Our starting design is a 75-residue helical minibinder, and its target is a bacterial 3-dehydroquinate dehydratase. How the two sit together is uncertain, because the prediction cannot place the binder with any confidence.

Here is the target: MKVMIINGPNMNMLGDREHSIYGSMKYQDLIYALHNYAKGYGISLHCVQSNSEGKLVDYIQECFYKKYDGLIINPAAYSHTSIAILDALTILTCLKIEVHISNIQQREGFRNQSLTSLAADHMIMGHGVNGYFEALDFLYLKLQKK

And here is the starting design: MTETEIKIAELKKLRKFVDKEFNKLFKVKRKEVIKKMRKGEHDEELADAMGDALDDHAMIMRIINNRIDELKAQQ

A model of the two together, with the target as the first chain:
């Protein structure tokens, strides 16, 4: 089972604003934990991040051409605005899960809606970094029946 | 080995042990999450506890690493 995790703008800065030793997980700690967790499922996991819309589209195309079984994507700000990412996701036929660390439905204006979720099979929001682990659990359960 | 080098080596052993024990406990809790998902259930308290555990683990690793860095600066 091959799964890609795609993280959009500013996700590489996770945990970097912390002035206290009590804080959120750093991005590299999250990626390490996700790889270890996926290994326990026998999942081949590939994690990528970019601030560039075009690069995120390229990663989605990689999922298509390399025949990944599942995609977990946090498009960050692009979830609200990117037709390019939406169109790329729509071409993908694998199981697609959109993740947001915060609950975007509690935000004002266009930020309370996800355009890219129109192409997602499932959405997880407001569970912090645990949302990525929930997405892996969901993929594992859905894909284990062949 | 200097006294400082011994302290650094012991902290690195502790870091490895703490990380190993966390991953073992975390996997047990994820099994509970999976069991509930198979029943179509969501346990918000368990989800919150899983997130808190990830944050606590990151904090503990940062504390150990900071102490190692302090000792390295004394060399």
């Amino acid at each position: 089972m091959k799964v890609m995790i795609i993280n959009g703008p500013n996700m590489n800065m996770l945990g970097d604003r912390e002035h206290s030793i009590y804080g959120s997980m750093k991005y590299q700690d999250l990626i390490y934990a996700l790889h270890n967790y996926a290994k326990g499922y026998g999942i081949s996991l590939h994690c990528v991040q970019s601030n560039s819309e075009g690069k995120l589209v390229d990663y989605i195309q990689e999922c298509f051409y390399k025949k990944y079984d599942g995609l977990i994507i946090n498009p960050a700000a692009y979830s609200h605005t990117s037709i390019a990412i939406l169109d790329a996701l729509t071409i993908l036929t694998c199981l697609k899960i959109e993740v947001h660390i915060s609950n975007i439905q509690q935000r004002e204006g266009f930020r309370n809606q996800s355009l890219t979720s129109l192409a997602a099979d499932h959405m997880i929001m407001g569970h912090g970094v645990n949302g990525y682990f929930e997405a892996l659990d969901f993929l594992y359960l859905k894909l284990q029946k062949k | 080995m200097t006294e400082t080098e011994i302290k650094i080596a012991e902290l690195k052993k502790l870091r490895k042990f703490v990380d190993k024990e966390f991953n073992k406990l975390f996997k047990v809790k994820r099994k509970e999450v999976i069991k509930k998902m198979r029943k179509g259930e969501h346990d918000e308290e368990l989800a919150d506890a899983m997130g808190d555990a990830l944050d606590d683990h990151a904090m503990i690793m940062r504390i150990i690493n900071n102490r190692i860095d302090e000792l390295k600066a004394q060399q």

Every structure and binding change we discuss is computed from a predicted interface, and none is measured. Each design is compared with the best so far, which I call the parent sequence.

## Design 1: Ala47Leu

We begin in the binder's second helix, where Ala47, with no reliably known partners, becomes a larger leucine. In the modelled complex, Ala47Leu is an affinity-reducing change. The placement remains uncertain, so contacts cannot tell us why, and we keep the parent sequence.

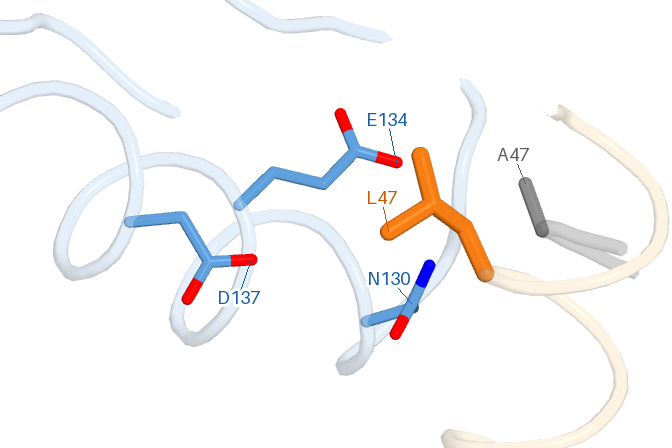
Ala47Leu is shown with the old side chain gray, the new one orange, and target Asn130, Glu134 and Asp137 blue. Here and below, any dashes link polar atoms that lie close in one sampled model; only those that persist from model to model count as bonds in the text.

## Design 2: Ala47Ile/Ile63Gln

Next, the second helix takes a branched side chain at 47 and a polar one at 63. Modelled with the target, Ala47Ile/Ile63Gln is seemingly a weaker binder. Neither site has trustworthy contacts, and we cannot separate the two effects.

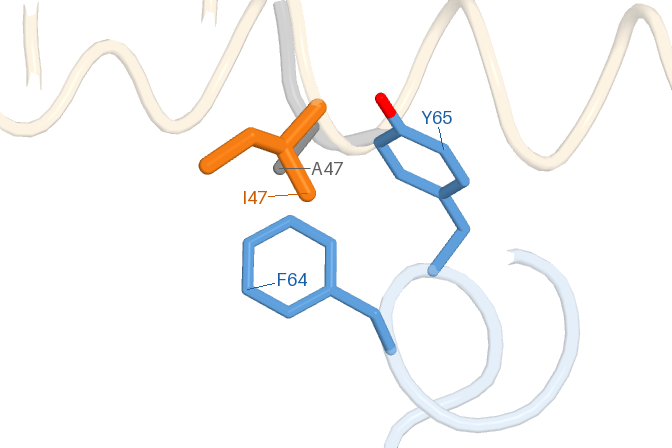
Ala47Ile appears with target Phe64 and Tyr65, the old binder overlaid on the new pose.

## Design 3: Val33Ile

In the binder's first helix, Val33 grows by one carbon. Introducing Val33Ile decreases predicted affinity for the target. The chemistry is conservative, but without a settled position the loss goes unexplained.

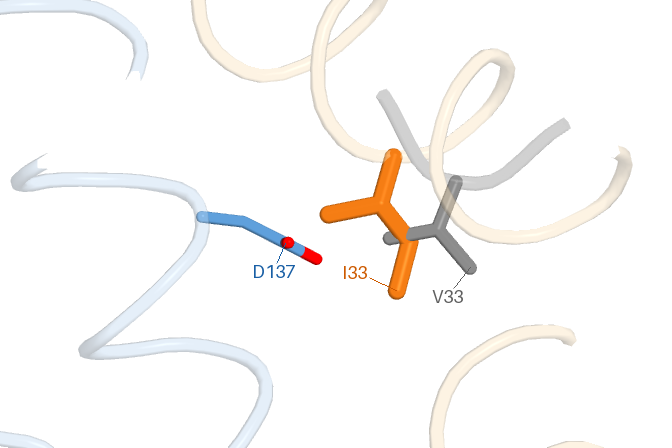
Val33Ile is shown beside target Asp137.

## Design 4: Arg62Gln

Here Arg62, in the binder's second helix, trades its positive charge for a neutral amide. Arg62Gln is predicted to be affinity-reducing. We cannot say what either side chain touches in these models.

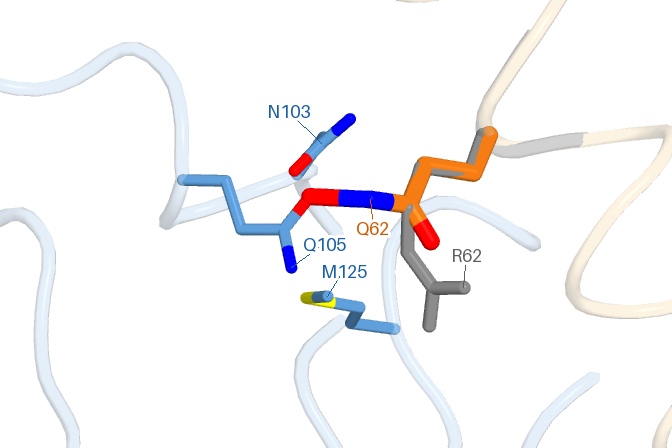
Arg62Gln appears with target Asn103, Gln105 and Met125, the old binder superimposed on the new pose.

## Design 5: Met37Asp/Met50Tyr

Two binder methionines change together, to an acid in the first helix and an aromatic in the second. The modelled Met37Asp/Met50Tyr variant seems to bind more weakly. Its docking is unresolved, and either substitution could be responsible.

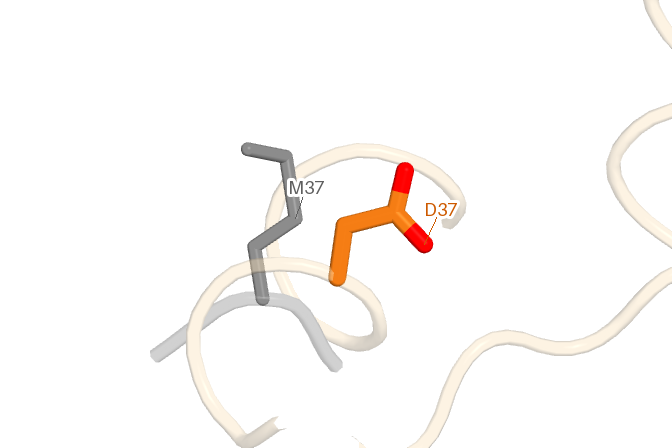
Met37Asp is shown with the old binder overlaid on the new pose and no target residue near enough to draw.

## Design 6: Leu54Met

Now the binder's Leu54, in the second helix, becomes an unbranched, more flexible methionine. Introducing Leu54Met lowers the computed affinity. Neither model is dependable enough to suggest a reason.

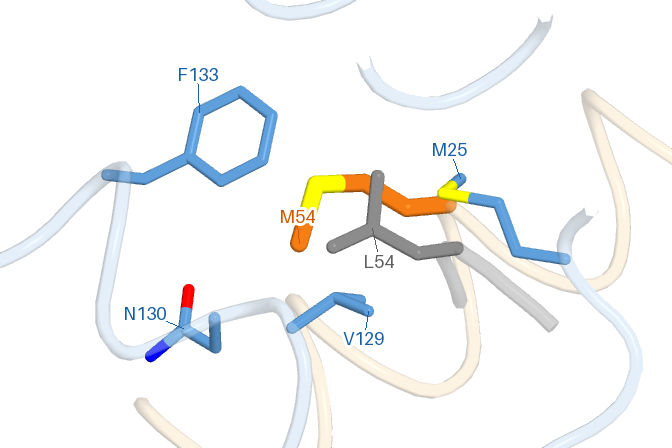
Leu54Met is shown with target Met25, Val129, Asn130 and Phe133.

## Design 7: Arg30Asp/Arg38Tyr

This pair removes two positive charges from the binder's first helix, adding an acid and an aromatic ring. Arg30Asp/Arg38Tyr is an affinity-reducing change in the prediction. The charge shift might matter, but we have no credible interface to check that against.

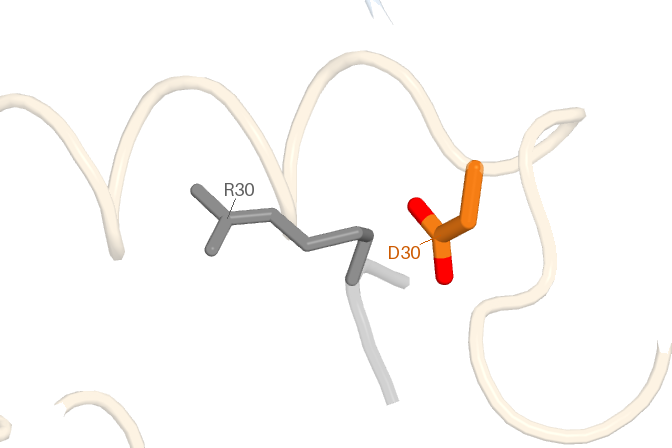
Arg30Asp is shown with the old binder laid over the new pose and no target residue within drawing range.

## Design 8: Ala47Gln

We return to the binder's Ala47 with a longer, polar side chain. In the modelled complex, Ala47Gln is apparently a weaker binder. All the replacements so far at 47 are larger than alanine, though with the placement still doubtful, crowding is only a guess.

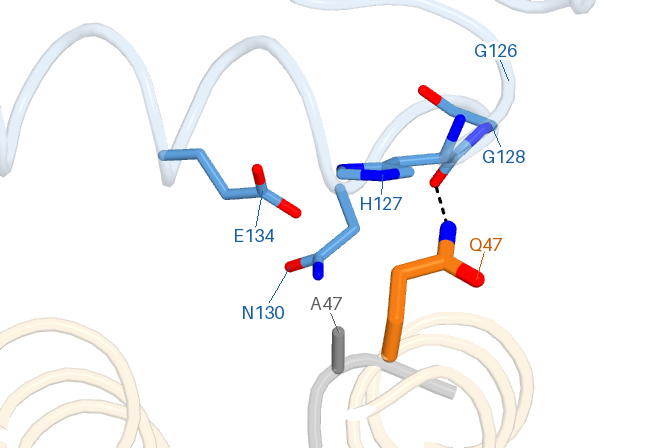
Ala47Gln is shown with target Gly126, His127, Gly128, Asn130 and Glu134.

## Design 9: Met37Glu

The binder's Met37 now changes alone, to a charged residue of similar length. Introducing Met37Glu reduces the expected affinity. Both designs with an acid here lose ground, but neither gives usable contacts, and the starting design remains our parent sequence.

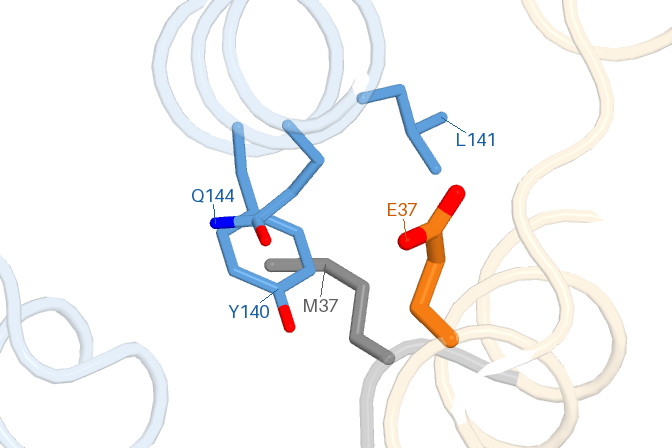
Met37Glu appears with target Tyr140, Leu141 and Gln144, the old binder overlaid on the new pose.

## Design 10: Leu54Ile

The binder's Leu54, whose partners are undefined, becomes isoleucine, moving the branch closer to the backbone. Modelled with the target, Leu54Ile is seemingly a far stronger binder, and it becomes the parent sequence.

We now have a placement we can interpret, with Ile54 resting against the target's Phe133. A hydrocarbon side chain suits that aromatic surface. Since leucine and methionine are also hydrophobic, the likely difference is shape, although this contact alone hardly explains so large a gain.

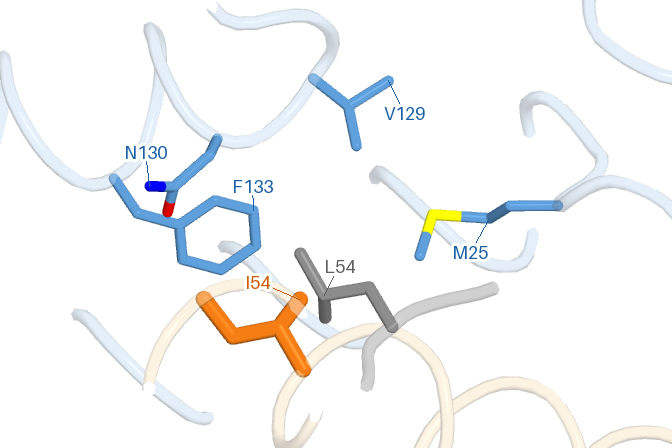
Leu54Ile is shown with target Met25, Val129, Asn130 and Phe133.

## Design 11: Asp55Met

Next door, the binder's Asp55 only grazes target Met25 and Val129, and it becomes methionine. For the modelled complex, Asp55Met is an affinity-enhancing change, and we carry it forward.

Met55 nestles among target Met25, Asp29, Leu30, Val129 and Phe133. This patch is mostly hydrophobic and includes an acid, so it probably suits a long, neutral side chain better than a short, negative one. Elsewhere, binder Ile54 gains target Ala33 and Tyr37, and binder His57 meets target Tyr32, while binder Ala58 leaves target Met25.

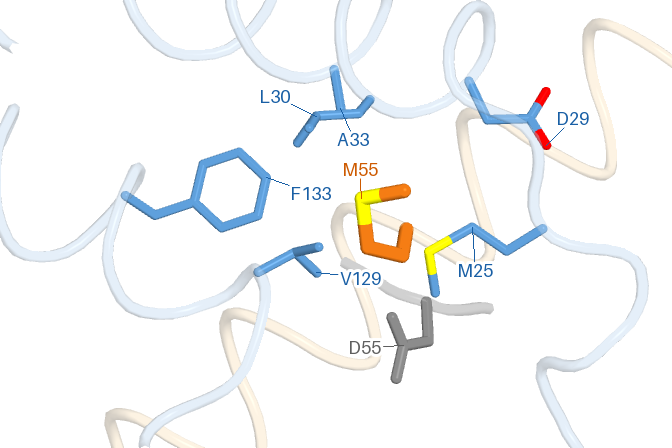
Asp55Met is shown with target Met25, Asp29, Leu30, Ala33, Val129 and Phe133.

## Design 12: Met50Arg/Ile54Leu

In the second helix, binder Met50 lies against target Tyr37, and binder Ile54 touches target Ala33, Tyr37 and Phe133. Introducing Met50Arg/Ile54Leu increases predicted affinity, so both substitutions enter the parent sequence.

Arg50 lies along target Tyr37 and Phe133, hydrogen bonds to that tyrosine, and forms a salt bridge with target Asp137. Leu54 keeps Tyr37 and Phe133 but gives up Ala33. Binder Asp48 gains a hydrogen bond to target Asn130, while binder Asp19 and Ala58 lose their links to target Tyr32 and Ala33, respectively.

Arginine plausibly fits because its long stem can cover aromatic rings while its tip reaches an acid, but the pair shares the credit. Notice that leucine is back at 54, so isoleucine is not essential in this setting.

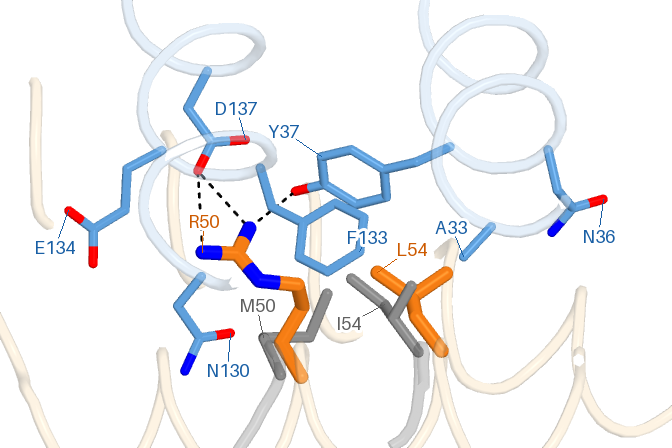
Met50Arg/Ile54Leu is shown with target Ala33, Asn36, Tyr37, Asn130, Phe133, Glu134 and Asp137.

## Design 13: Gly51Leu

Gly51, in the binder's second helix, just brushes target Asn130 and Phe133, and here it becomes leucine. Gly51Leu is computed to be affinity-reducing, so glycine stays.

Leu51 does contact target Val129, Asn130 and Phe133, and binder Phe26 reaches target Tyr37. However, binder Met55 loses Val129 and Phe133, and binder Val33 loses target Asp137. The added bulk seems to compete for a surface that Met55 already covers.

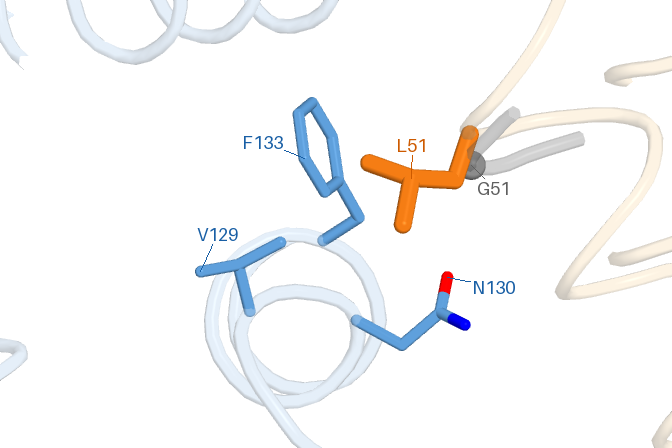
Gly51Leu is shown with target Val129, Asn130 and Phe133.

## Design 14: Val33His/Met55Phe

Rings now replace binder Val33, which leans on target Asp137, and binder Met55, which occupies the patch around target Leu30 and Val129. The modelled Val33His/Met55Phe variant is seemingly a far weaker binder, and we set it aside.

His33 hydrogen bonds to Asp137, and Phe55 keeps most of the patch, exchanging target Asp29 for Ala33. Binder Ile34 loses target Tyr140, while binder Asp19 and Phe26 gain target Tyr32 and Tyr37, respectively. These contacts do not explain so large a drop. Rigid rings may fit less easily, but we cannot single out either one.

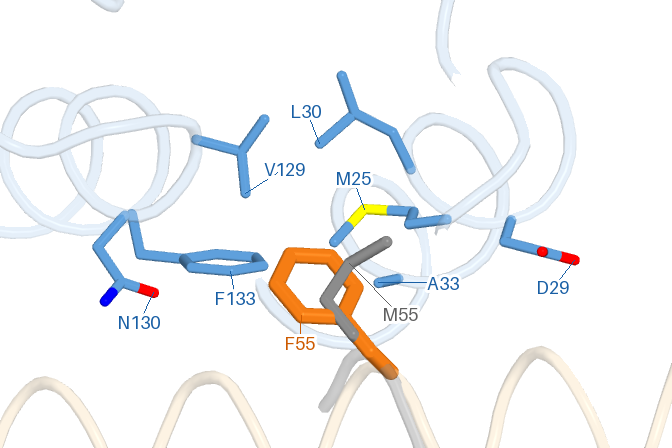
Met55Phe is shown with target Met25, Asp29, Leu30, Ala33, Val129, Asn130 and Phe133.

## Design 15: Arg50Met/His57Lys

Binder Arg50 engages target Tyr37, Phe133 and Asp137, while His57, further along the same binder helix, rests on target Tyr32. Introducing Arg50Met/His57Lys decreases predicted affinity, and the parent sequence stands.

Lys57 keeps Tyr32 and adds packing and a hydrogen bond with target Asn36. Met50 retains only its packing against Tyr37. Binder Asp48 loses its hydrogen bond to target Asn130 and sits near the like-charged Glu134, and binder Val33 leaves target Asp137. Losing the arginine's network probably outweighs what lysine adds, although the two are not tested separately.

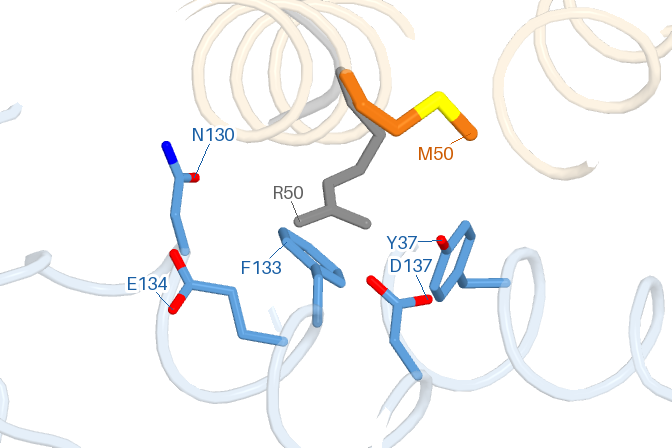
Arg50Met is shown with target Tyr37, Asn130, Phe133, Glu134 and Asp137.

## Design 16: Met37His/Arg38Phe

In the first helix, binder Met37 contacts target Asp137, Phe138 and Leu141, and binder Arg38 also touches Leu141. In the predicted complex, Met37His/Arg38Phe is an affinity-reducing change, so neither substitution is kept.

His37 loses Phe138, and Phe38 scarcely reaches Leu141. Binder Val33 again leaves target Asp137, and new contacts from binder Asp19 to target Tyr32, and from binder Phe26 and Arg30 to target Tyr37, apparently do not compensate. Long, flexible side chains may follow this surface better than rings do.

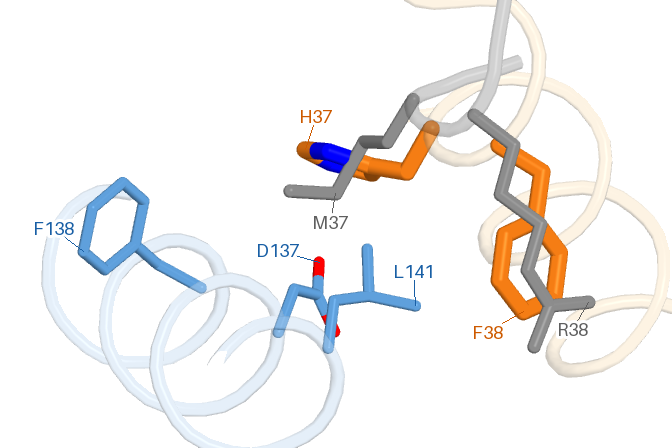
Met37His/Arg38Phe is shown with target Asp137, Phe138 and Leu141.

## What this target wants

The best overall is design 12, which differs from the start by Met50Arg/Asp55Met. Its modelled interface is confident, and it is predicted to bind far better than the starting design.

Here is its sequence: MTETEIKIAELKKLRKFVDKEFNKLFKVKRKEVIKKMRKGEHDEELADARGDALMDHAMIMRIINNRIDELKAQQ

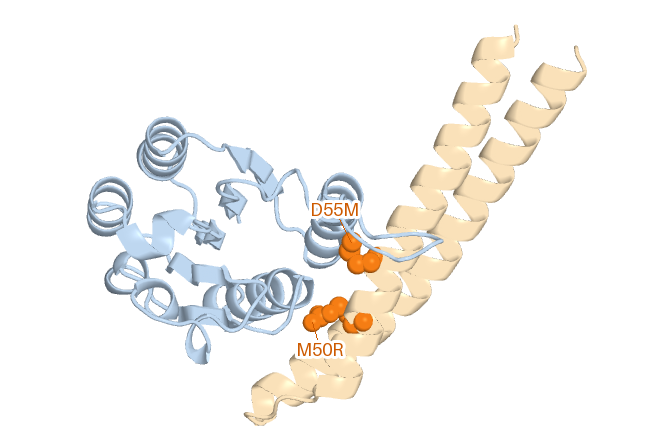
The whole final complex is shown with the target pale blue, the binder pale orange, and the Met50Arg/Asp55Met side chains as orange spheres.

The predictions favor a hydrophobic center on the binder's second helix: a flexible methionine at 55 for the patch around target Met25, Leu30 and Val129, and leucine or isoleucine at 54, depending on its neighbors, for target Tyr37 and Phe133. Alongside leucine, they favor arginine at 50, spanning those rings and target Asp137. On the same helix, binder His57, Ala58 and Met61 cover target Tyr32, binder Asp48 hydrogen bonds to target Asn130, and binder Arg62 pairs with target Asp29.

The binder's first helix supplies nonpolar Val33, Ile34 and Met37, along with Arg38, against the target's Asp137 to Leu141 stretch. Binder Arg30 lies across target Tyr37, Gly40 and Tyr41, and binder Asn23 hydrogen bonds to target Asn36. These supporting roles rest mostly on modelled contacts.

The predictions disfavor an acid at binder position 55 and leucine's bulk at 51. They also disfavor rings at 33 and 55 together or at 37 and 38 together, and giving up Arg50 while adding Lys57. Above all, they favor side chains that add contacts while leaving the central packing in place.